The target is the pilus assembly protein PilY from Pseudomonadaceae.

Target sequence: MRIRLHLSLTALSLIFLSGLTHAATFEAVGTIDDVRLGQNLVVVEATTYALPNKTVINGTPAILQLKPGYLIGFSGAEASPHPIIESVYLYPDSVRRVEEGEQP

Starting nanobody, numbered sequentially rather than by an antibody scheme: QWQLVESGGGLVQAGGSLRLSCTASGFTVSNFIMGWYRQTAGNEREWVALITSSGKTKYADSVKGRFTISRDNAKNTVYLQMNSLKPEDTAVYYCTALEFRGLKFIGQYWGQGTPVTVSS

The two are predicted to dock like this:
Amino acid sequence: MRIRLHLSLTALSLIFLSGLTHAATFEAVGTIDDVRLGQNLVVVEATTYALPNKTVINGTPAILQLKPGYLIGFSGAEASPHPIIESVYLYPDSVRRVEEGEQP
Amino acid sequence: QWQLVESGGGLVQAGGSLRLSCTASGFTVSNFIMGWYRQTAGNEREWVALITSSGKTKYADSVKGRFTISRDNAKNTVYLQMNSLKPEDTAVYYCTALEFRGLKFIGQYWGQGTPVTVSS
Repeated sequence: MRIRLHLSLTALSLIFLSGLTHAATFEAVGTIDDVRLGQNLVVVEATTYALPNKTVINGTPAILQLKPGYLIGFSGAEASPHPIIESVYLYPDSVRRVEEGEQP
Repeated sequence: QWQLVESGGGLVQAGGSLRLSCTASGFTVSNFIMGWYRQTAGNEREWVALITSSGKTKYADSVKGRFTISRDNAKNTVYLQMNSLKPEDTAVYYCTALEFRGLKFIGQYWGQGTPVTVSS
């Protein structure tokens, strides 16, 4: 009876940092229904999005500049519990339209 | 070179129809939020109709039910079908493209405009 012993010289257990998983992206346009400033959320045409303070328009957090009725074009990444808005374009004539409706 | 060229404007009687065309060169319209704006005399440009890269459409309340935006990707062209035209629709109509590169807003691009006059 012949026994062969195989000795493994290396059992390296390395923690490899996983590469970032690329989330699916989205692009949309819509009218703002609601702004939930304290939760960093915005509702656009019945869909709730996260709008973090790092997403800015002209250096100021976008969420501070948005009101119901404004039209935005936006892009971002799918995420749970809400898709995350990463870039916003605010349509200027939609701002004027809301302001005209608010004038006495 | 990036270019948007509008055509199809003209004079039309109230109640009539026109179809505007916007042909792009230097980029692919299906990758952009495409749109139509209009500018009446003495006013700033206002959005009229938008179509996203996925084909979702949105209309200003003043044209909803009368105007239709569409896209022909094979011709790299966006259309605005304008029905039941009113004198208040008289304006210069501009084609626009809104670019997001990945997840960042890059800019907005404009055509030269095509005038539409609606007479009563």

All structures here are computed models, so every effect on binding is a prediction, not a measurement.

The first mutant carries K58Y. In the starting binder, K58 of CDR2 rests against target G30 and L71, hydrogen-bonds to T31 and forms a salt bridge with E45. The K58Y variant is predicted to engage the target far less strongly than the starting design, which remains the current lead. The model cannot place the mutant reliably. A rigid, neutral ring is probably a poor substitute for a flexible chain whose charged tip reaches target E45.

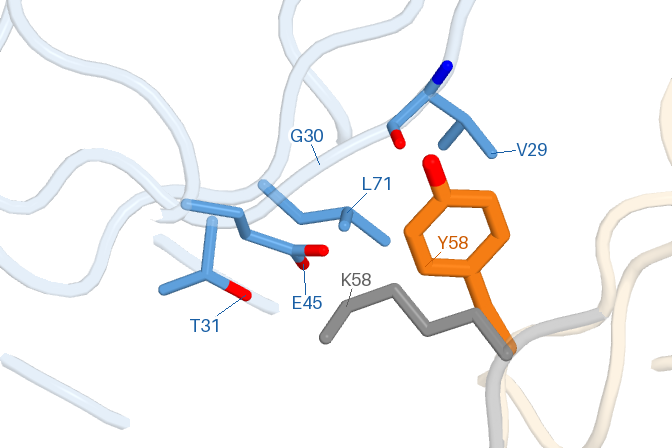
K58Y laid onto the earlier design's pose, with the old side chain gray, the new one orange, and target V29, G30, T31, E45 and L71 blue. The close-ups each come from a single predicted structure, whose polar contacts are dashed; a bond that most other predictions lack is treated as absent in the text.

K58F exchanges the same lysine, the partner of target T31 and E45, for phenylalanine. Predicted binding worsens sharply, and again no dependable pose emerges. Phenylalanine could in principle cover target L71, but it offers nothing to the polar groups nearby, which suggests that hydrophobic bulk is not enough here.

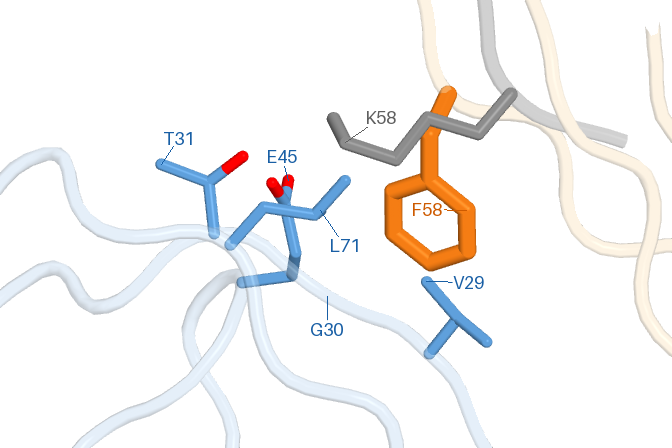
K58F with target V29, G30, T31, E45 and L71.

Next, T52F is examined, replacing a CDR2 threonine that lies against A28 and V29 on a target strand. Modelled binding is greatly diminished, and the mutant has no well-defined position on the target. The likely cause is crowding, since a phenyl ring needs much more room than threonine does.

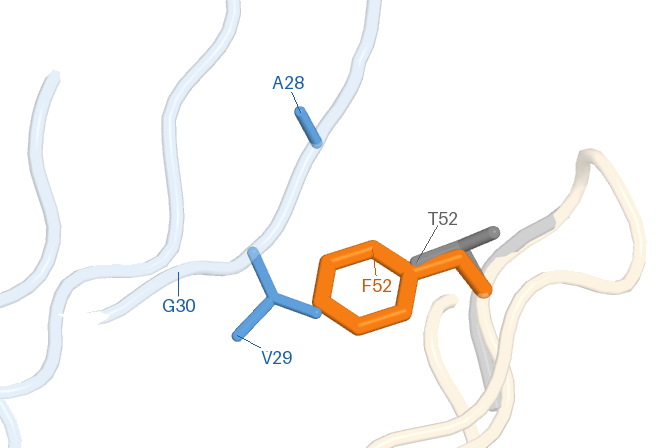
T52F laid onto the earlier design's pose, with target A28, V29 and G30.

F32H alters a CDR1 phenylalanine that only grazes target E27. The binder with F32H should bind more avidly than the current lead, and it becomes the new lead. H32 makes no lasting target contact, but the interface shifts. Binder Y37 gains a hydrogen bond to target Y89, binder W47 meets target Y91, and binder K56 bonds to the backbone of target V29. Meanwhile, binder S53 loses its hydrogen bonds to target E27, and binder K58 leaves target G30. The benefit appears indirect, perhaps because a smaller, more polar residue lets CDR1 settle differently.

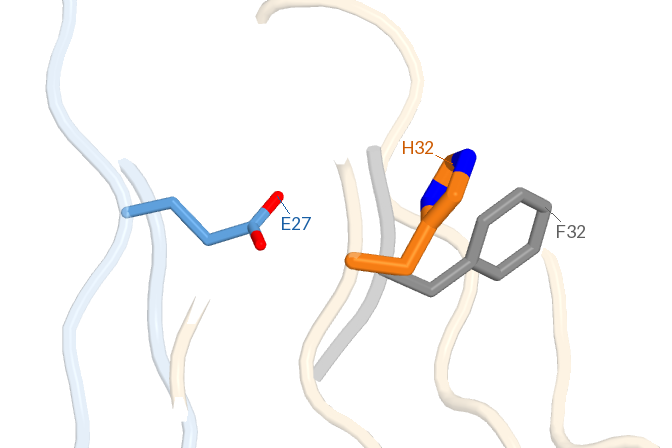
F32H with target E27.

On the F32H background, K58A shortens the lysine that pairs with target E45 and leans on L71. K58A is a large predicted loss for binding and yields no reliable pose. Alanine is unlikely to clash, so the result points to the loss of a useful interaction, plausibly the polar link to target E45.

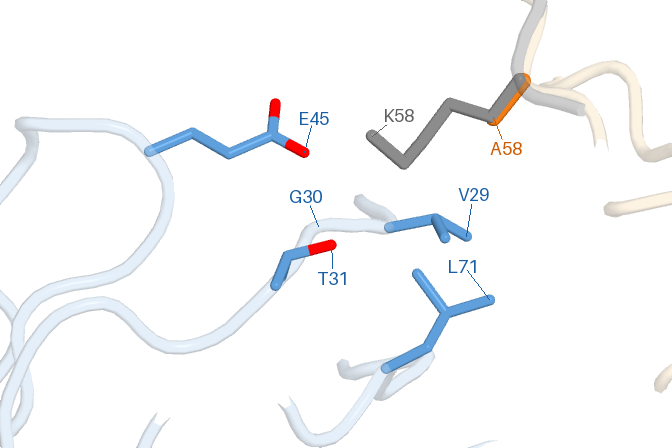
K58A with target V29, G30, T31, E45 and L71.

L98I replaces a CDR3 leucine that sits against target Y89 with its isomer. Swapped into the current lead, it severely impairs predicted binding. I98 still touches target Y89, but the contacts that binder Y37, W47 and K56 gained with F32H disappear, while binder T52 and S53 return to target A28 and E27, respectively. Isoleucine branches closer to the backbone and may reshape the base of CDR3, although the contacts alone do not explain so large an effect.

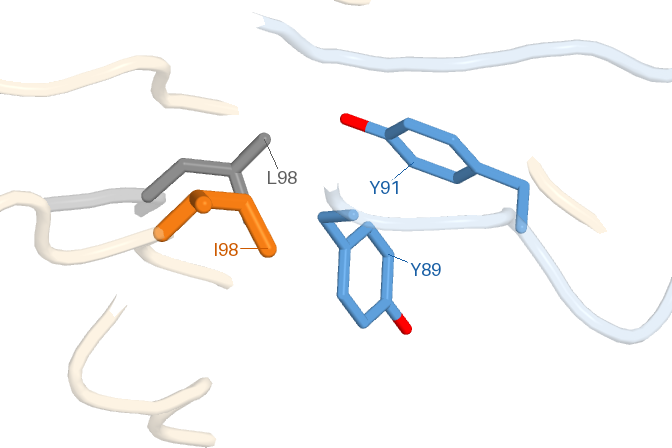
L98I with target Y89 and Y91.

I33K puts a lysine in CDR1, where the isoleucine of the current lead touches target V29. This variant is expected to engage the target much less strongly than the lead, and its placement is uncertain. Although the acidic target E27 is nearby, the position seems to need nonpolar packing, and partly burying a charge would be costly.

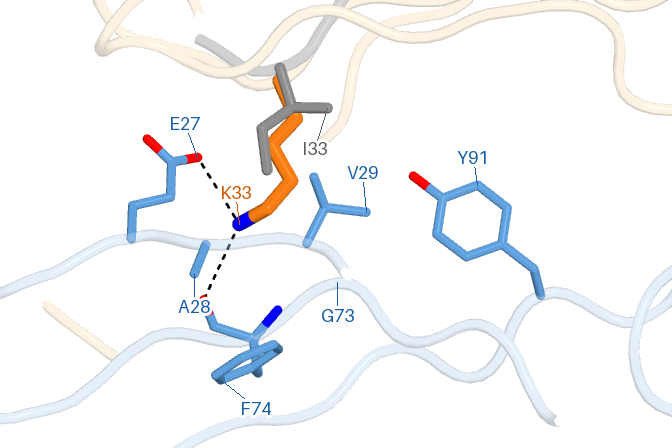
I33K with target E27, A28, V29, G73, F74 and Y91.

K56S removes a CDR2 lysine that forms a salt bridge with target E45 and a hydrogen bond to the backbone of V29. In the prediction, binding worsens. S56 has no persistent partner, and binder Y37 and W47 lose their respective contacts with target Y89 and Y91, though binder K58 and L98 gain some packing. Serine is uncharged and probably too short to reach either of the lysine's partners.

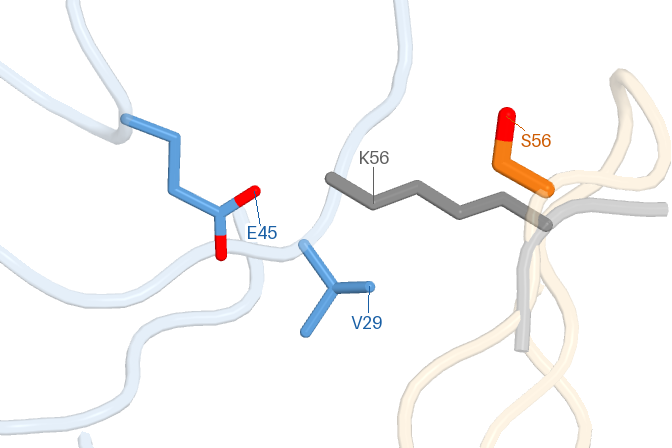
K56S with target V29 and E45.

Here K104N is examined, at a CDR3 position that only brushes target S75 and S87. Computed binding is diminished by it. N104 brushes the same serines, so the local contacts offer no explanation. Elsewhere, binder L98 gains target Y91, while binder Y37, W47 and K56 give up the contacts acquired with F32H. An effect on loop shape or overall charge is possible.

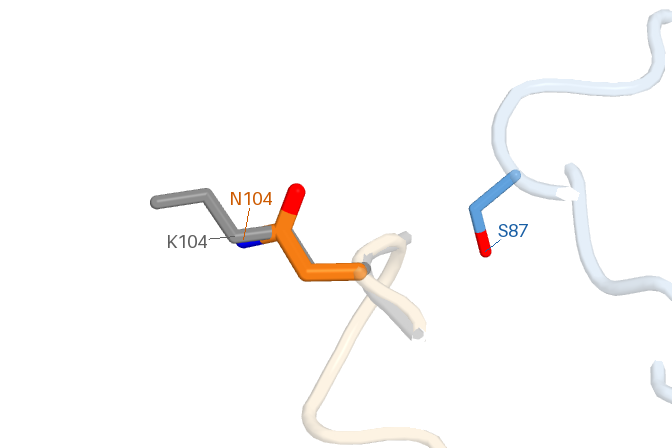
K104N with target S87.

G102N adds a side chain at a CDR3 glycine that has only marginal contact with target S75. The binder with G102N should bind more avidly than the current lead, and the replacement is carried forward with F32H. N102 itself has no stable target contact. Binder W47 gains packing against target D93 and loses Y91, binder K58 regains target G30, and binder I33 moves from target V29 to A28. The hydrogen bond from binder Y37 to target Y89 is lost, so it appears dispensable. Asparagine is less flexible than glycine and may steady the loop.

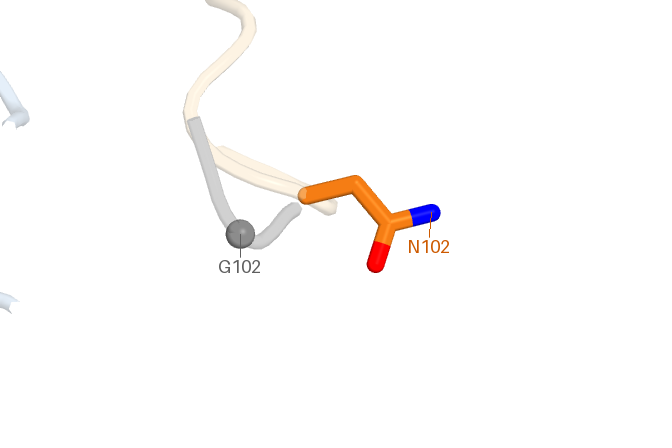
G102N, with no target residue close enough to be drawn.

F100V replaces a CDR3 ring that spreads across target E27, G73, F74 and S75. It is a predicted loss for binding. V100 scarcely reaches target E27, binder K56 loses its salt bridge, and binder L98 parts from target Y91, despite some new packing by binder I33 and T52. A glycine in a strand, such as target G73, can leave a shallow hollow that a ring covers well, and valine is probably too short to do so.

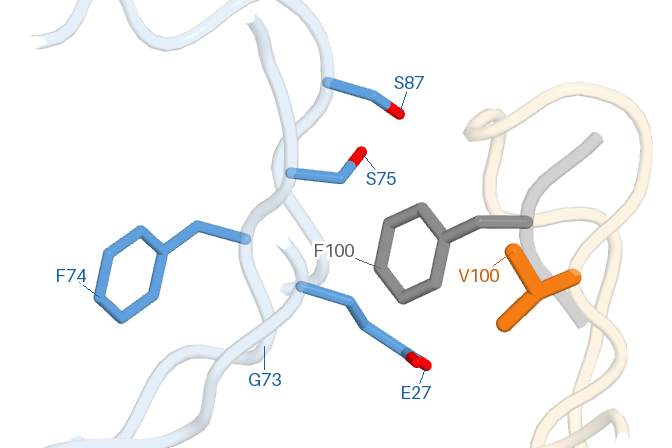
F100V with target E27, G73, F74, S75 and S87.

L103Y changes a CDR3 leucine that nestles against target T25, G76 and E86 and makes backbone hydrogen bonds to S75 and S87. Introduced into the current lead, it greatly impairs modelled binding. Y103 keeps the same packing partners and the bond to target S87, but loses the bond to S75. The larger ring may displace the loop backbone, a cost that new contacts by binder Y37 and F100 apparently do not repay.

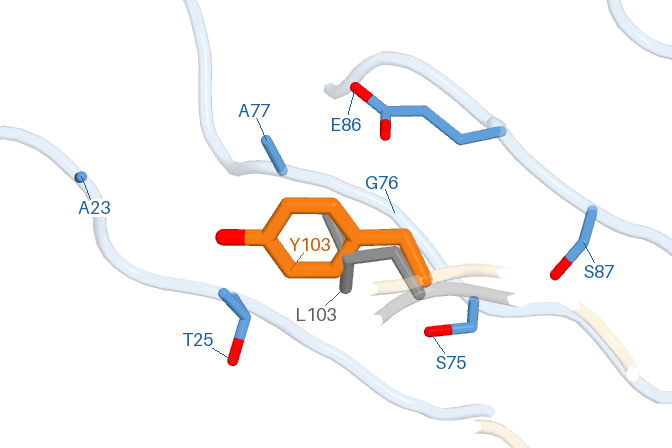
L103Y with target T25, S75, G76, E86, S87 and their neighbours.

N31Y enlarges a CDR1 asparagine that makes only glancing contact with target E27. The variant is predicted to engage the target about as strongly as the current lead, which is retained. Y31 touches that glutamate just as lightly, and no other contacts change. The position probably lies at the rim, where a ring has room but little to bind.

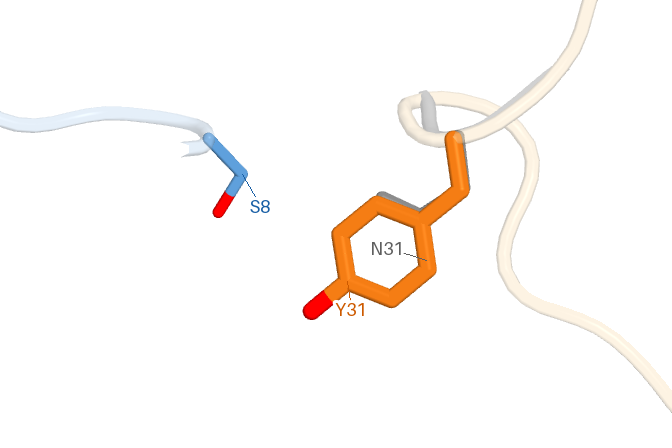
N31Y with target S8.

K58N places an amide where the lysine now lies against target V29, G30, E45 and L71 and forms its salt bridge with E45. Predicted binding holds, and the lead keeps K58. N58 hydrogen-bonds to target E45, while binder I33, L50 and F100 gain packing on target E27, L71 and S87, respectively. Set beside tyrosine, phenylalanine and alanine, this suggests that a well-placed polar contact with target E45 matters more than positive charge, although those mutants were made in earlier leads.

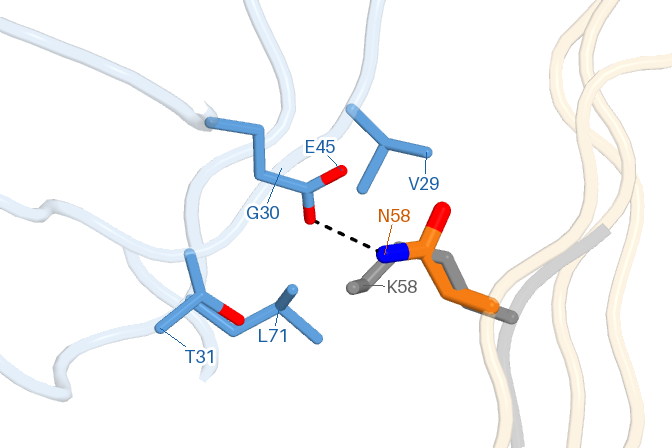
K58N with target V29, G30, T31, E45 and L71.

F105W is examined at a CDR3 phenylalanine that rests on target Y89 and makes a backbone hydrogen bond to S87. Predicted binding is greatly diminished. W105 preserves both interactions, but binder K56 loses its salt bridge, binder W47 loses its packing on target D93, and binder I33, T52 and S53 rearrange around target E27 and A28. The larger indole may fit only by shifting the whole nanobody.

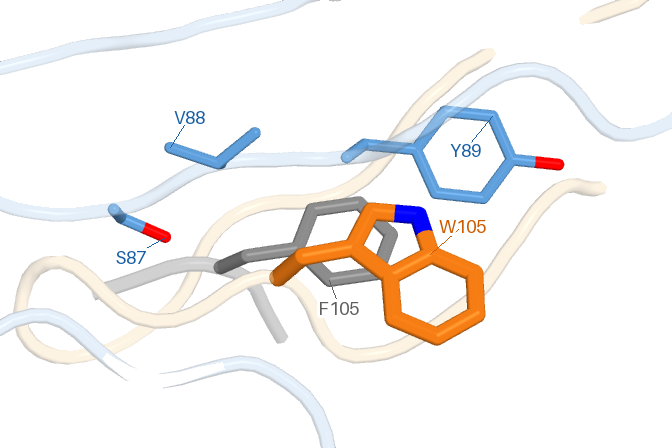
F105W with target S87, V88 and Y89.

F100Y adds a hydroxyl to the ring that covers target E27, G73, F74 and S75. The binder with F100Y should bind about as avidly as the current lead, and the replacement is not kept. Y100 touches and hydrogen-bonds to target S75 but gives up the broader packing. Among other shifts, binder K56 loses its salt bridge and binder S53 gains a backbone hydrogen bond to target E27. The gains and losses seem to cancel.

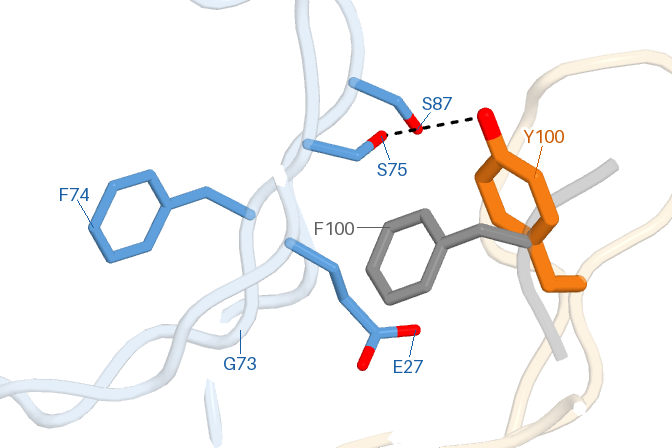
F100Y with target E27, G73, F74, S75 and S87.

T52A trims the CDR2 threonine that presses against target V29. It is a predicted gain for binding and joins F32H/G102N in the current lead. A52 only skims target V29, while binder I33 now reaches that valine and binder L50 reaches target L71. Together with T52F, this suggests a tight spot where a smaller side chain lets neighbouring hydrophobic residues close onto the target.

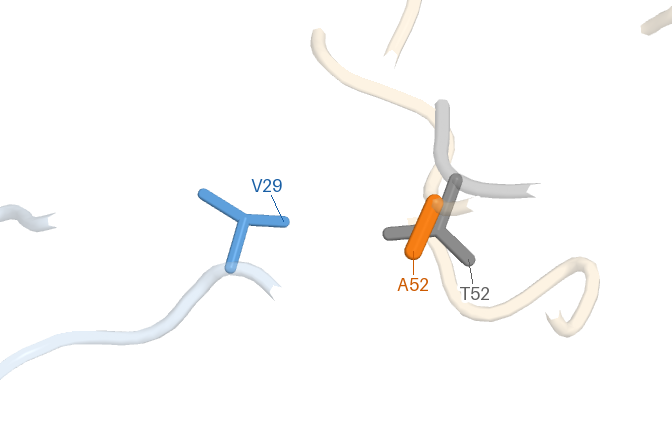
T52A with target V29.

F100V is now tried in the lead containing A52, where the phenylalanine covers target E27, G73, F74, S75 and S87. Swapped into this background, it severely impairs predicted binding. V100 retains only target E27. Binder F105 moves onto target G73, F74 and S75, while binder L98 and L103 lose target Y91 and E86, respectively. CDR3 seems to rearrange to cover the vacated patch at the expense of its other contacts.

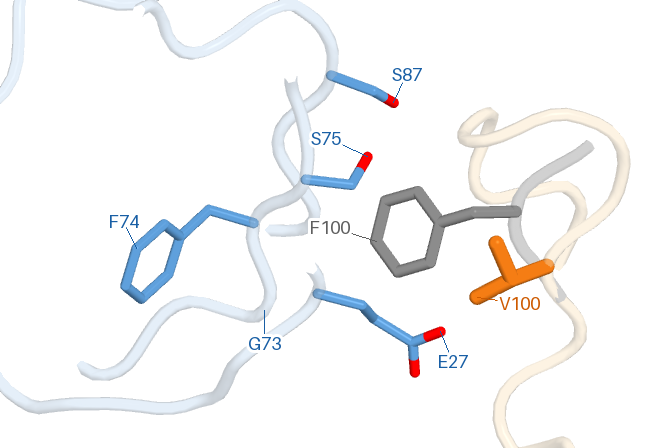
F100V in the A52 background, with target E27, G73, F74, S75 and S87.

H32N replaces the CDR1 histidine, which lies just within reach of target E27. The variant is expected to engage the target about as strongly as the current lead, so H32 stays. N32 makes the same faint contact. The earlier benefit at this position may therefore come from exchanging phenylalanine for a polar residue rather than from anything specific to histidine.

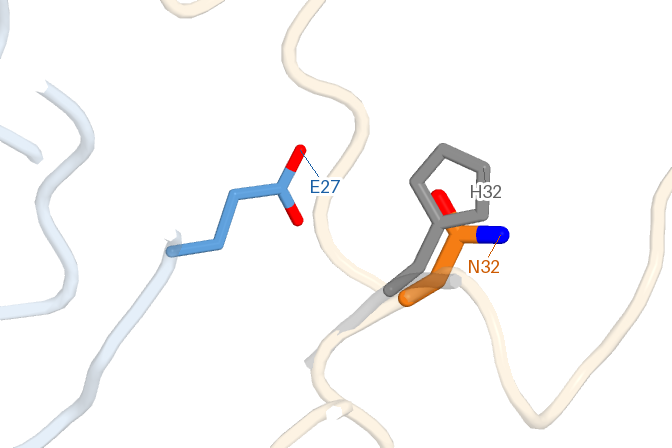
H32N with target E27.

The best design overall is F32H/T52A/G102N. It is predicted to bind far better than the starting nanobody, and its interface is modelled with confidence.

Final sequence: QWQLVESGGGLVQAGGSLRLSCTASGFTVSNHIMGWYRQTAGNEREWVALIASSGKTKYADSVKGRFTISRDNAKNTVYLQMNSLKPEDTAVYYCTALEFRNLKFIGQYWGQGTPVTVSS

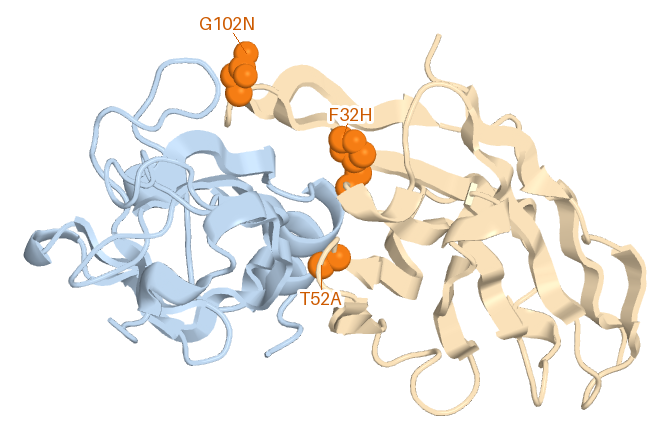
The final complex, with the target pale blue, the binder pale orange, and the side chains that differ from the start as orange spheres.

The predictions favor a binder that lays closely fitted hydrophobic CDR3 residues across the target's strands. Binder L98 and F105 meet target Y89, binder L103 sits among target T25, G76 and E86, and backbone hydrogen bonds tie the loop to target S87. Binder position 100 needs an aromatic ring near target G73 to S75, and phenylalanine or tyrosine serves. Hydrophobic character alone is not enough, as L98I, F100V, L103Y and F105W all weaken predicted binding.

In CDR2, the models favor polar groups that reach target E45, with lysine at binder position 56 and lysine or asparagine at 58. Nearby, binder I33 and L50 supply nonpolar packing around target V29, apparently helped by a small residue at binder position 52. Binder Y37, E44, E46 and W47 extend the modelled interface to target Y91, D93, R96 and R97, although these framework positions, like L50, are untested.

The replacements to avoid in CDR1 and CDR2 are lysine at 33, a bulky ring at 52, a short side chain at 56, and alanine or an aromatic ring at 58. The predicted gains come from positions with little direct contact in the final design. They favor leaving the main contacts intact and supporting them with a polar residue at binder position 32, alanine at 52 and asparagine at 102.